The target is ribonuclease VapC from an Actinomycetes bacterium.

Target sequence: MIIYVDTSVLVTLIKRESTTDPVIAYLDDLTEDQHPLVAGQLVETEMRRVANRFGIDQMAVLPVLERINVVDHTPVDFRQAGLMQSRELGTLDALHLATALRTQASALLTFDTRLERYCVMLGLPVLDVHRPRTRPNLGAYAH

Starting binder: EKIERSRVTLKSGQTFLVTVARYDDGSVGVFAKNLNTREFYLAEFDPENAELKMRQFVKAVLALN

In silico complex, binder last:
Amino acid sequence: MIIYVDTSVLVTLIKRESTTDPVIAYLDDLTEDQHPLVAGQLVETEMRRVANRFGIDQMAVLPVLERINVVDHTPVDFRQAGLMQSRELGTLDALHLATALRTQASALLTFDTRLERYCVMLGLPVLDVHRPRTRPNLGAYAH
Amino acid sequence: EKIERSRVTLKSGQTFLVTVARYDDGSVGVFAKNLNTREFYLAEFDPENAELKMRQFVKAVLALN
């Protein structure tokens, strides 16, 4: 199963929050179960800007990027994101969504409630790091 | 919200999955995915004539193919 992970989740790995340890454990479980973690290259830009904003060492970004498969955003992704006539989806989230759809992600991992709203409309599961996965059998689908 | 999904097969043989989300405030979201090319189109409409605008959007998307 392909899991698209957005910046809202990944930044907790460089800026410690109460969610950081649950996120680490959740990502480790997904990797051990051989579920590819995917994110568009925009996540690096966003994380480095967060690091600058909060005075965090830029080197903290590298181990986070090593946990995921960073993919290019393609011209198609940019066009699709630009064509979205959405009320609440900002440009960066639209690009994440377009890339997630192009890469055929089976689920998203995000803390952004606006992005979650669109995932519900699309029938794209949003994973919760604090709940036992009501897997529509993520492990079962992977095997 | 209330979500409705339907399939539309065009004379070209291409099939779209059209998803319509209707929200409590009367707004409507629509997602049209071409299952053959994986191209997609997404729009949301404020409550004013949302159903008509959604149908016009879908018609326009299908006419492109």
């Amino acid at each position: 199963m392909i899991i698209y992970v957005d910046t809202s989740v990944l930044v907790t790995l460089i800026k410690r929050e109460s969610t950081t340890d649950p996120v680490i454990a959740y990502l480790d479980d997904l990797t051990e179960d051989q579920h590819p973690l995917v994110a568009g290259q925009l996540v690096e830009t966003e994380m480095r800007r967060v690091a600058n904003r909060f005075g965090i060492d830029q080197m903290a970004v590298l181990p986070v990027l090593e946990r995921i498969n960073v993919v290019d955003h393609t011209p198609v992704d940019f066009r699709q994101a630009g064509l979205m006539q959405s009320r609440e989806l900002g440009t960066l989230d639209a690009l994440h969504l377009a890339t997630a759809l192009r890469t055929q992600a089976s689920a998203l991992l995000t803390f952004d409630t606006r992005l979650e709203r669109y995932c519900v409309m699309l029938g794209l599961p949003v994973l919760d790091v604090h709940r036992p996965r009501t897997r529509p059998n993520l492990g079962a689908y992977a095997h | 919200e209330k979500i409705e999904r339907s399939r539309v097969t065009l004379k070209s043989g291409q099939t779209f999955l059209v998803t319509v989300a209707r929200y409590d405030d009367g707004s409507v979201g629509v997602f049209a995915k071409n299952l053959n090319t994986r191209e997609f189109y997404l729009a949301e409409f404020d409550p004013e004539n949302a159903e008509l605008k959604m149908r016009q959007f879908v018609k326009a998307v299908l006419a492109l193919n």

All structures and binding changes here are computed predictions, not measurements.

## Variant 1: L42R+E44A

Binder residues L42 and E44 both pair with the backbone of target Q85. L42 also rests against target S86, Y118 and M121, while E44 makes a salt bridge to R117 and hydrogen bonds to Y118 and the R87 backbone. The predicted loss is large. No reliable pose emerges, plausibly because a charge enters a greasy site just as the acidic anchor disappears.

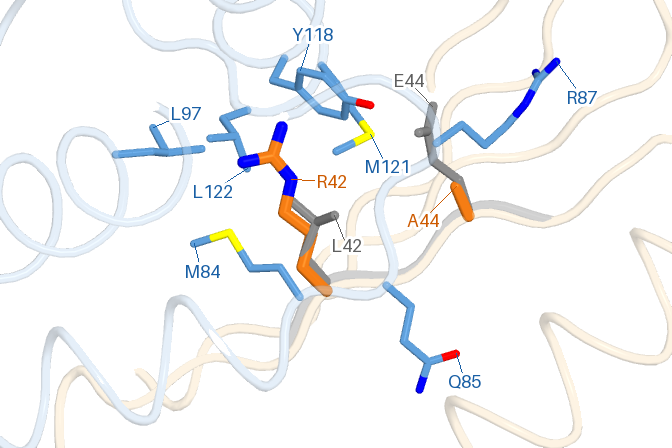
L42R+E44A laid onto the starting pose near target Q85, R87, Y118 and M121, with old side chains gray, new ones orange and target residues blue. These views use one predicted model apiece and draw its polar contacts as dashes; the text follows the consensus of the predictions, so the two can differ.

## Variant 2: E44Q+F45Y

These swaps neutralize the partner of target R117 and add a hydroxyl to F45, which grazes target Q85. The variant ranks worse. Its placement is uncertain, but glutamine cannot keep the salt bridge, which may contribute.

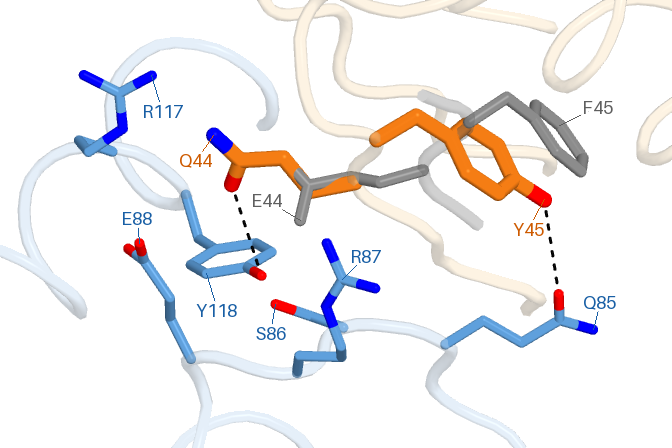
E44Q+F45Y beside target Q85, R87, R117 and Y118.

## Variant 3: V20I+V28I+R38Q

Neither valine has a steady partner, whereas R38 packs against and hydrogen-bonds to target Q104. Predicted binding is essentially unchanged, so the parent sequence stays. Q38 only brushes Q104, suggesting that the hydrogen bond is dispensable.

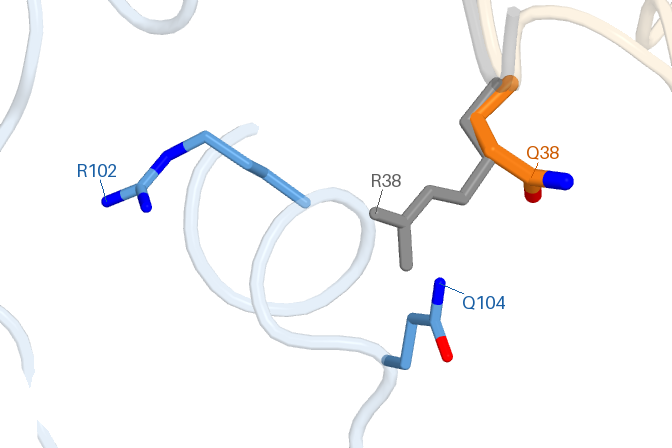
R38Q near target R102 and Q104.

## Variant 4: I3L+R38Y+F40N

I3 touches target V120, R38 meets target Q104, and F40 lies against target Q80, M84, A98 and L101. This is a poorer predicted binder, with no clear docking. Small, polar asparagine seems ill suited to that mostly hydrophobic pocket, though the other swaps may matter.

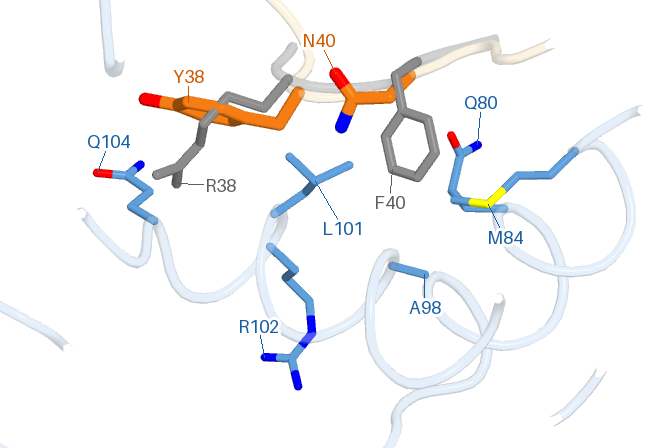
F40N and R38Y among target Q80, M84, A98, L101 and Q104.

## Variant 5: R5F+L42A

R5, on the first strand, hydrogen-bonds to the backbone of target M121, a residue that L42 also contacts. The variant ranks far worse and has no dependable pose. Phenylalanine cannot donate that bond and alanine covers little surface, so either could be responsible.

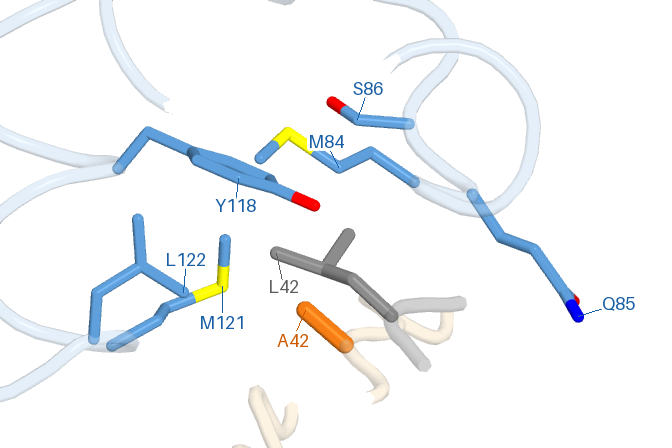
L42A facing target S86, Y118 and M121.

## Variant 6: F40I+A43L

On the fourth strand, F40 occupies the pocket by target M84 and L101, and A43 leans on target Q85. The predicted effect is negative. The new contacts are unresolved, but isoleucine may fill the pocket poorly, or leucine may crowd Q85.

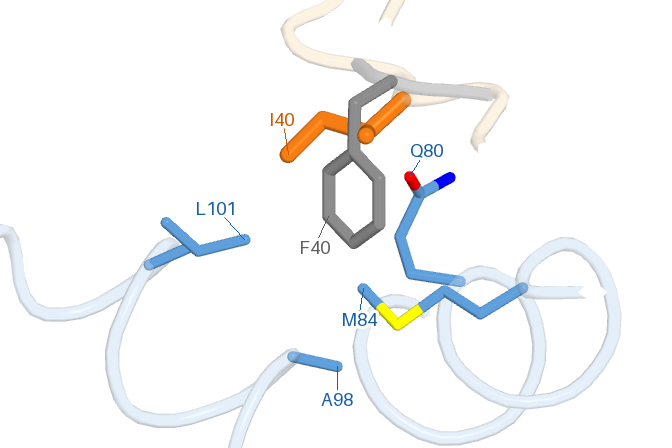
F40I against target Q80, M84, A98 and L101.

## Variant 7: A21V+A32M

A21, on the second strand, touches target M121, while A32, on the third, has no steady target contact. The pair brings a predicted gain and becomes the parent sequence. V21 still meets M121, and M32 finds no lasting partner. Binder F31 now reaches M121 too, and R5 adds a hydrogen bond to the backbone of target V120. Snugger packing around M121 is a reasonable explanation, though neither swap is tested alone.

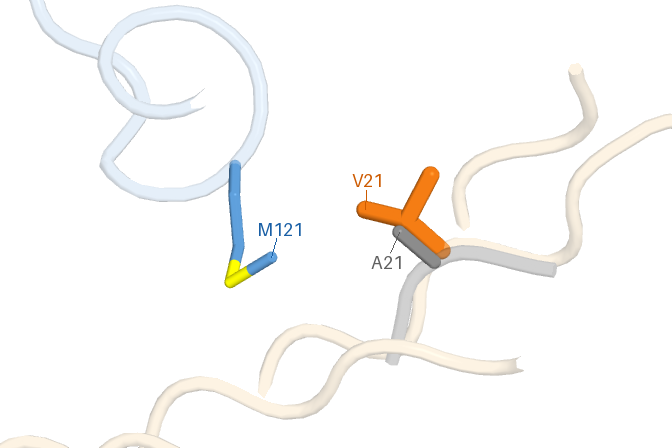
A21V next to target M121.

## Variant 8: A43L+E44V

A43 sits against target Q85, and E44 ties together target R87, R117 and Y118. The variant is predicted to bind far worse. No convincing complex forms, perhaps because valine offers neither the charge nor the side-chain hydrogen bonds of glutamate.

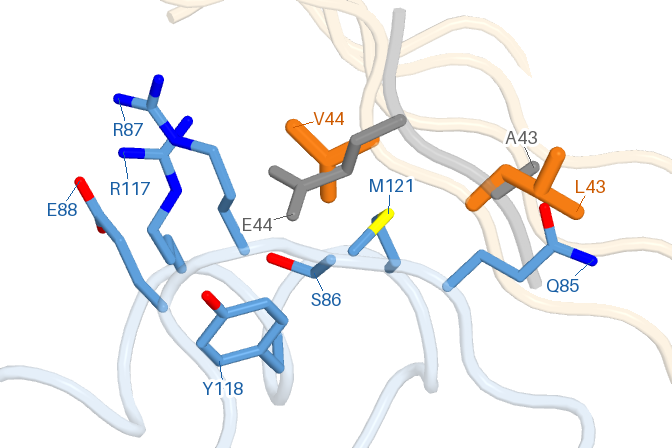
A43L+E44V near target Q85, R87, R117 and Y118.

## Variant 9: K11E+Q14S+V28I

Loop residue K11 and strand residues Q14 and V28 make no consistent contact with the target. The variant ranks about level with the parent sequence and is not kept. The replacements also stay off the interface, which probably explains the indifference.

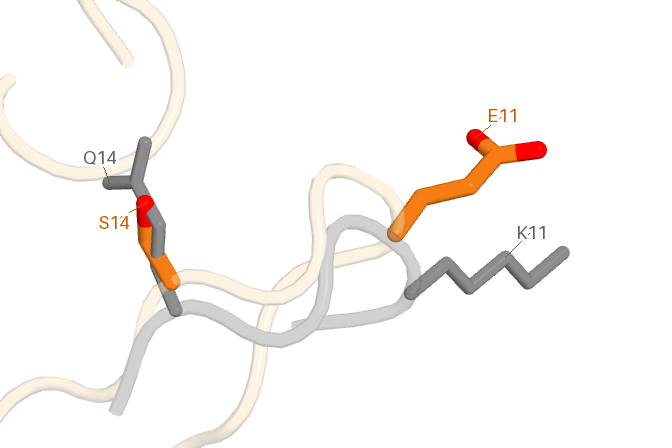
K11E and Q14S, with no target residue close enough to draw.

## Variant 10: F40V+E44W+F57Y

F40 holds the pocket at target M84, E44 pairs with target R117, and F57, in the helix, skims target Q85. A large predicted loss follows, leaving the pose in doubt. An underfilled pocket and a bulky ring in place of the acid could both contribute.

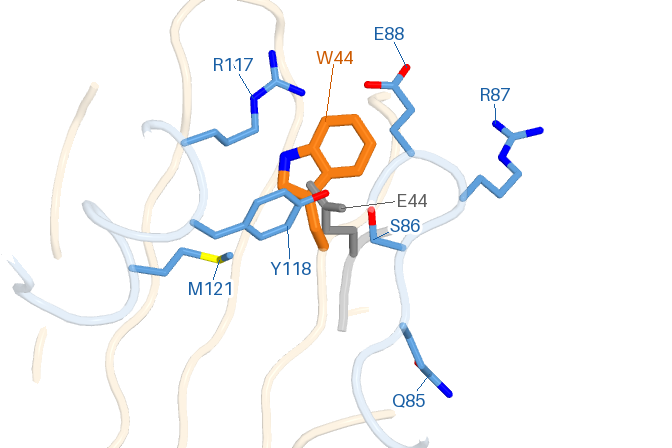
E44W beside target R87, R117 and Y118.

## Variant 11: I3Q+R38H

In the parent sequence, I3 just reaches target V120 and R38 lies against target Q104. This variant ranks worse. Q3 gains hydrogen bonds to the backbone of target V120 and M121, but R5 loses its bond to V120, and H38 has no steady partner. Glutamine may simply compete with R5 for the same stretch of backbone.

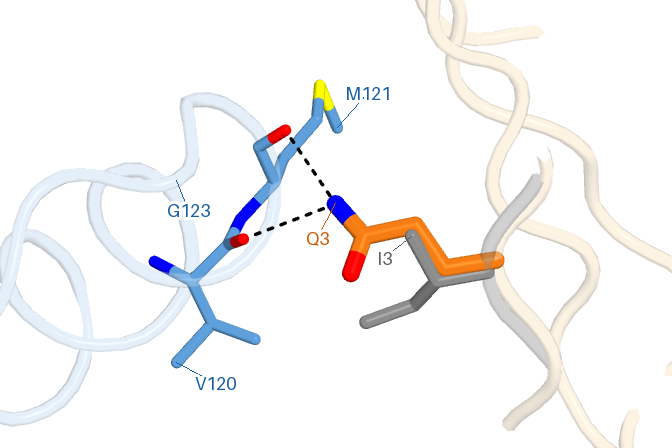
I3Q near target V120, M121 and G123.

## Variant 12: Y23K+F40W

Y23 rests on target R117, and F40 on the pocket around target A98. The result is a much poorer predicted binder, without a trustworthy pose. Tryptophan may be too large for the pocket, and lysine may be repelled by R117.

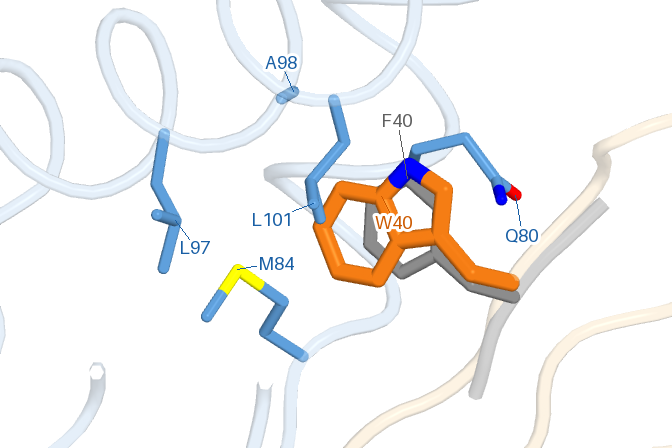
F40W among target Q80, M84, L97, A98 and L101.

## Variant 13: F31L+R38N+L42Y

F31 covers target L101, M121 and L122, R38 touches target Q104, and L42 nestles among target M84, S86, Y118 and M121. The predicted effect is strongly negative. With the docking unsettled, one can only suspect that leucine gives up coverage while tyrosine overfills its site.

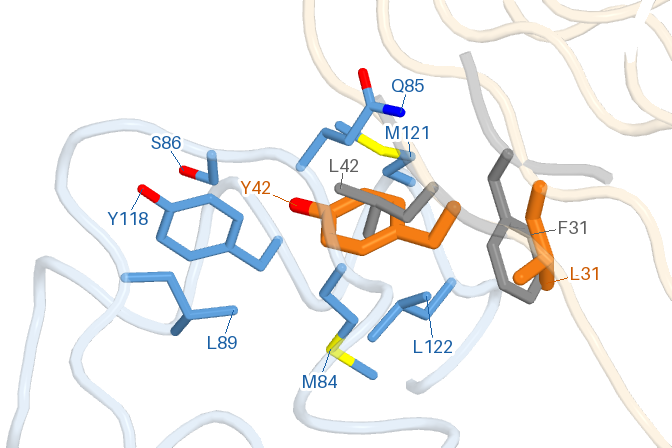
L42Y and F31L facing target M84, Y118, M121 and L122.

## Variant 14: Q14S+K33R+R38Q

Q14 and K33 lack steady target contacts, and R38 leans on target Q104. The variant is predicted to bind far better and becomes the parent sequence.

R33, on the third strand, now lies along target L101 and L122 and hydrogen-bonds to the backbone of L122 and G123. Q38 shifts to target L101, while S14 stays clear. Elsewhere, binder E1 gains a salt bridge to target R117, and T19 packs against target M121 and bonds to its backbone. Binder Y23, F31 and L42 give up packing against target R117, L101 and M121, respectively.

Arginine's reach and branched hydrogen-bonding head plausibly suit the backbone carbonyls where the target helix ends. Q14S and R38Q each appeared in neutral variants, which hints at K33R, but no variant isolates it.

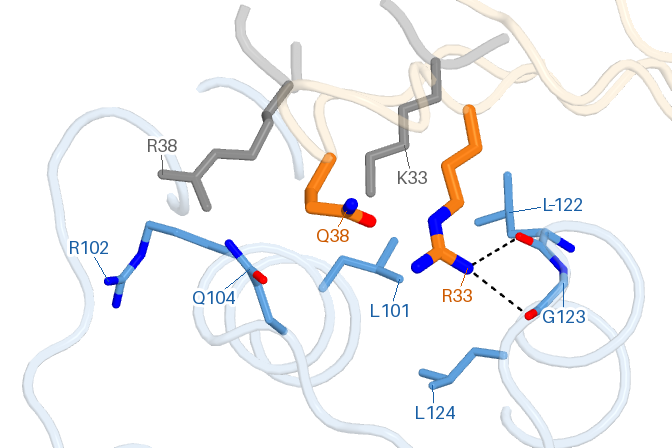
K33R and R38Q beside target L101, Q104, L122 and G123.

## Variant 15: V28I+N49D

Neither V28, on the third strand, nor N49, in a loop, engages the target. The predicted effect is negligible, and the parent sequence stands. Neither new side chain finds a partner.

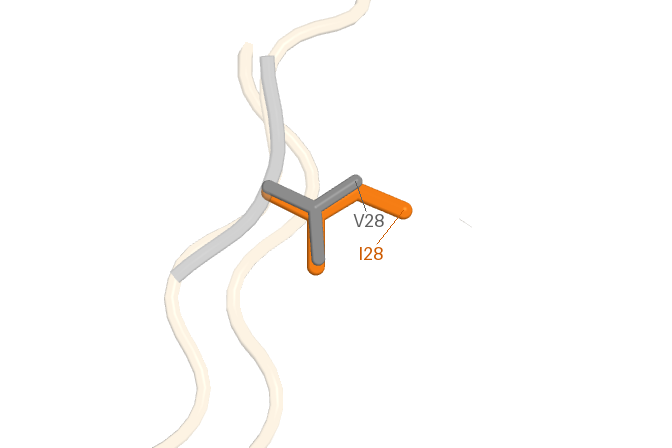
V28I, with no target residue within drawing range.

## Variant 16: V28I+Q56E

The same valine swap now accompanies one at Q56, a helix residue also without steady target contact. The variant ranks about the same and is set aside. Both replacements remain unengaged, and although binder Y23 regains its packing against target R117, no benefit is apparent.

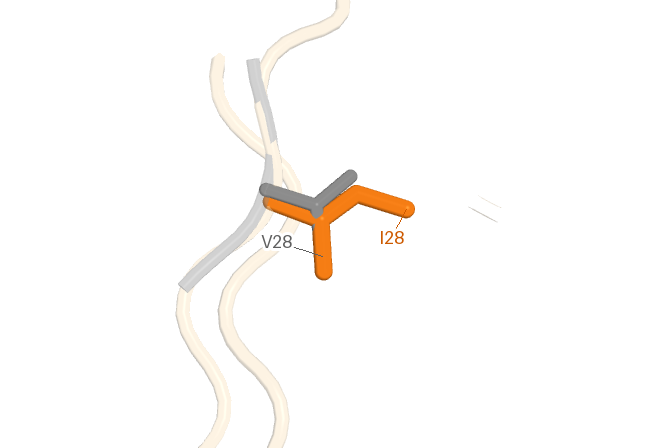
V28I, again with no target residue near enough to show.

## Variant 17: R5V+F31L+L42Y

R5 bonds to the backbone of target V120 and M121, F31 contacts target Y118, M121 and L122, and L42 meets target M84, S86 and Y118. The variant ranks far worse and cannot be placed with confidence. Valine cannot make arginine's hydrogen bonds, and the recurrence of F31L+L42Y in a large predicted loss suggests that this pair fits badly.

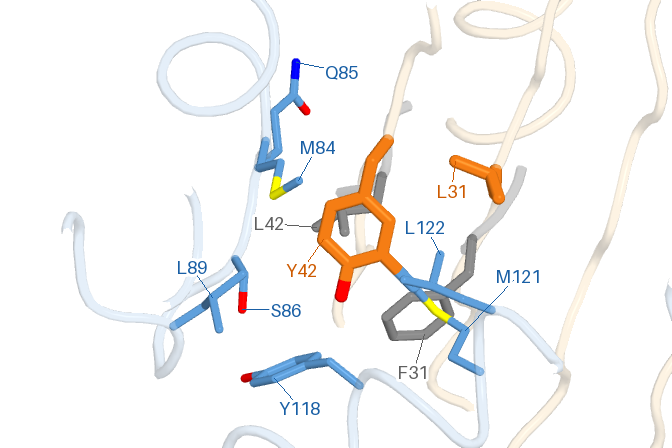
L42Y and F31L near target M84, S86, Y118 and L122.

## Variant 18: M32I+F40Y+F45L

M32 grazes target L122, and F45 target Q85 and R87. F40 sits among target Q80, M84, A98, L101 and L122, with its backbone bonded to Q80. The predicted loss is large.

Y40 still contacts Q80, M84 and L101 but loses A98, L122 and the hydrogen bond, while I32 and L45 have no steady partners. Binder I3, Y23 and F31 gain some packing, yet the polar links from E1 and Y23 to target R117, and from T19 to target M121, disappear. The added hydroxyl may keep the ring from seating fully, though the other swaps could also shift the binder.

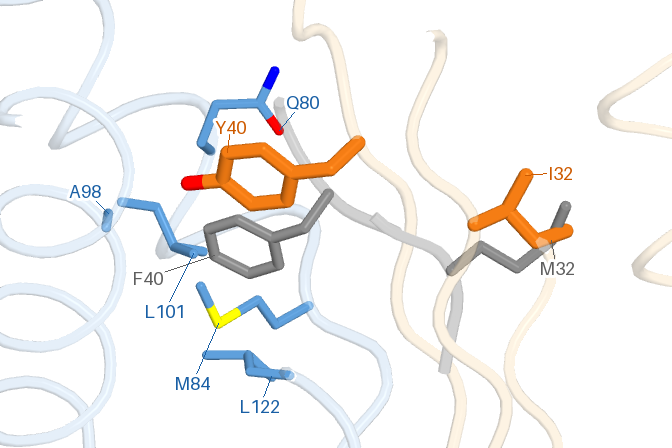
F40Y and M32I by target Q80, M84, A98, L101 and L122.

## What the predictions favor

The best design is variant 14, which carries Q14S+A21V+A32M+K33R+R38Q and is predicted to bind far better than the start.

Final binder: EKIERSRVTLKSGSTFLVTVVRYDDGSVGVFMRNLNTQEFYLAEFDPENAELKMRQFVKAVLALN

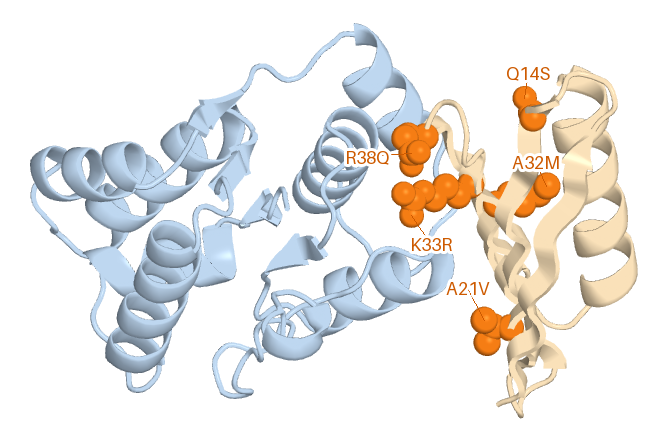
The final complex, with the target pale blue, the binder pale orange and side chains that differ from the start as orange spheres.

The predictions favor a binder whose fourth strand pairs with the backbone of target Q85 and presents F40, L42 and E44. That means a plain aromatic ring in the pocket at target M84, A98 and L101, a medium aliphatic side chain beside target Y118, and an acid near target R87 and R117. Every variant altering one of these ranks worse, although always with other swaps alongside.

They also favor covering the end of the target helix, with hydrophobic V21 and F31 against target M121, and arginines R5 and R33 donating hydrogen bonds to the target backbone from V120 to G123. Binder position 38 accepts glutamine, and the swaps tried at 11, 20, 28, 49 and 56 make little predicted difference.

The changes to avoid, by these predictions, are resizing F40 or L42, making either more polar, and removing the charge of E44.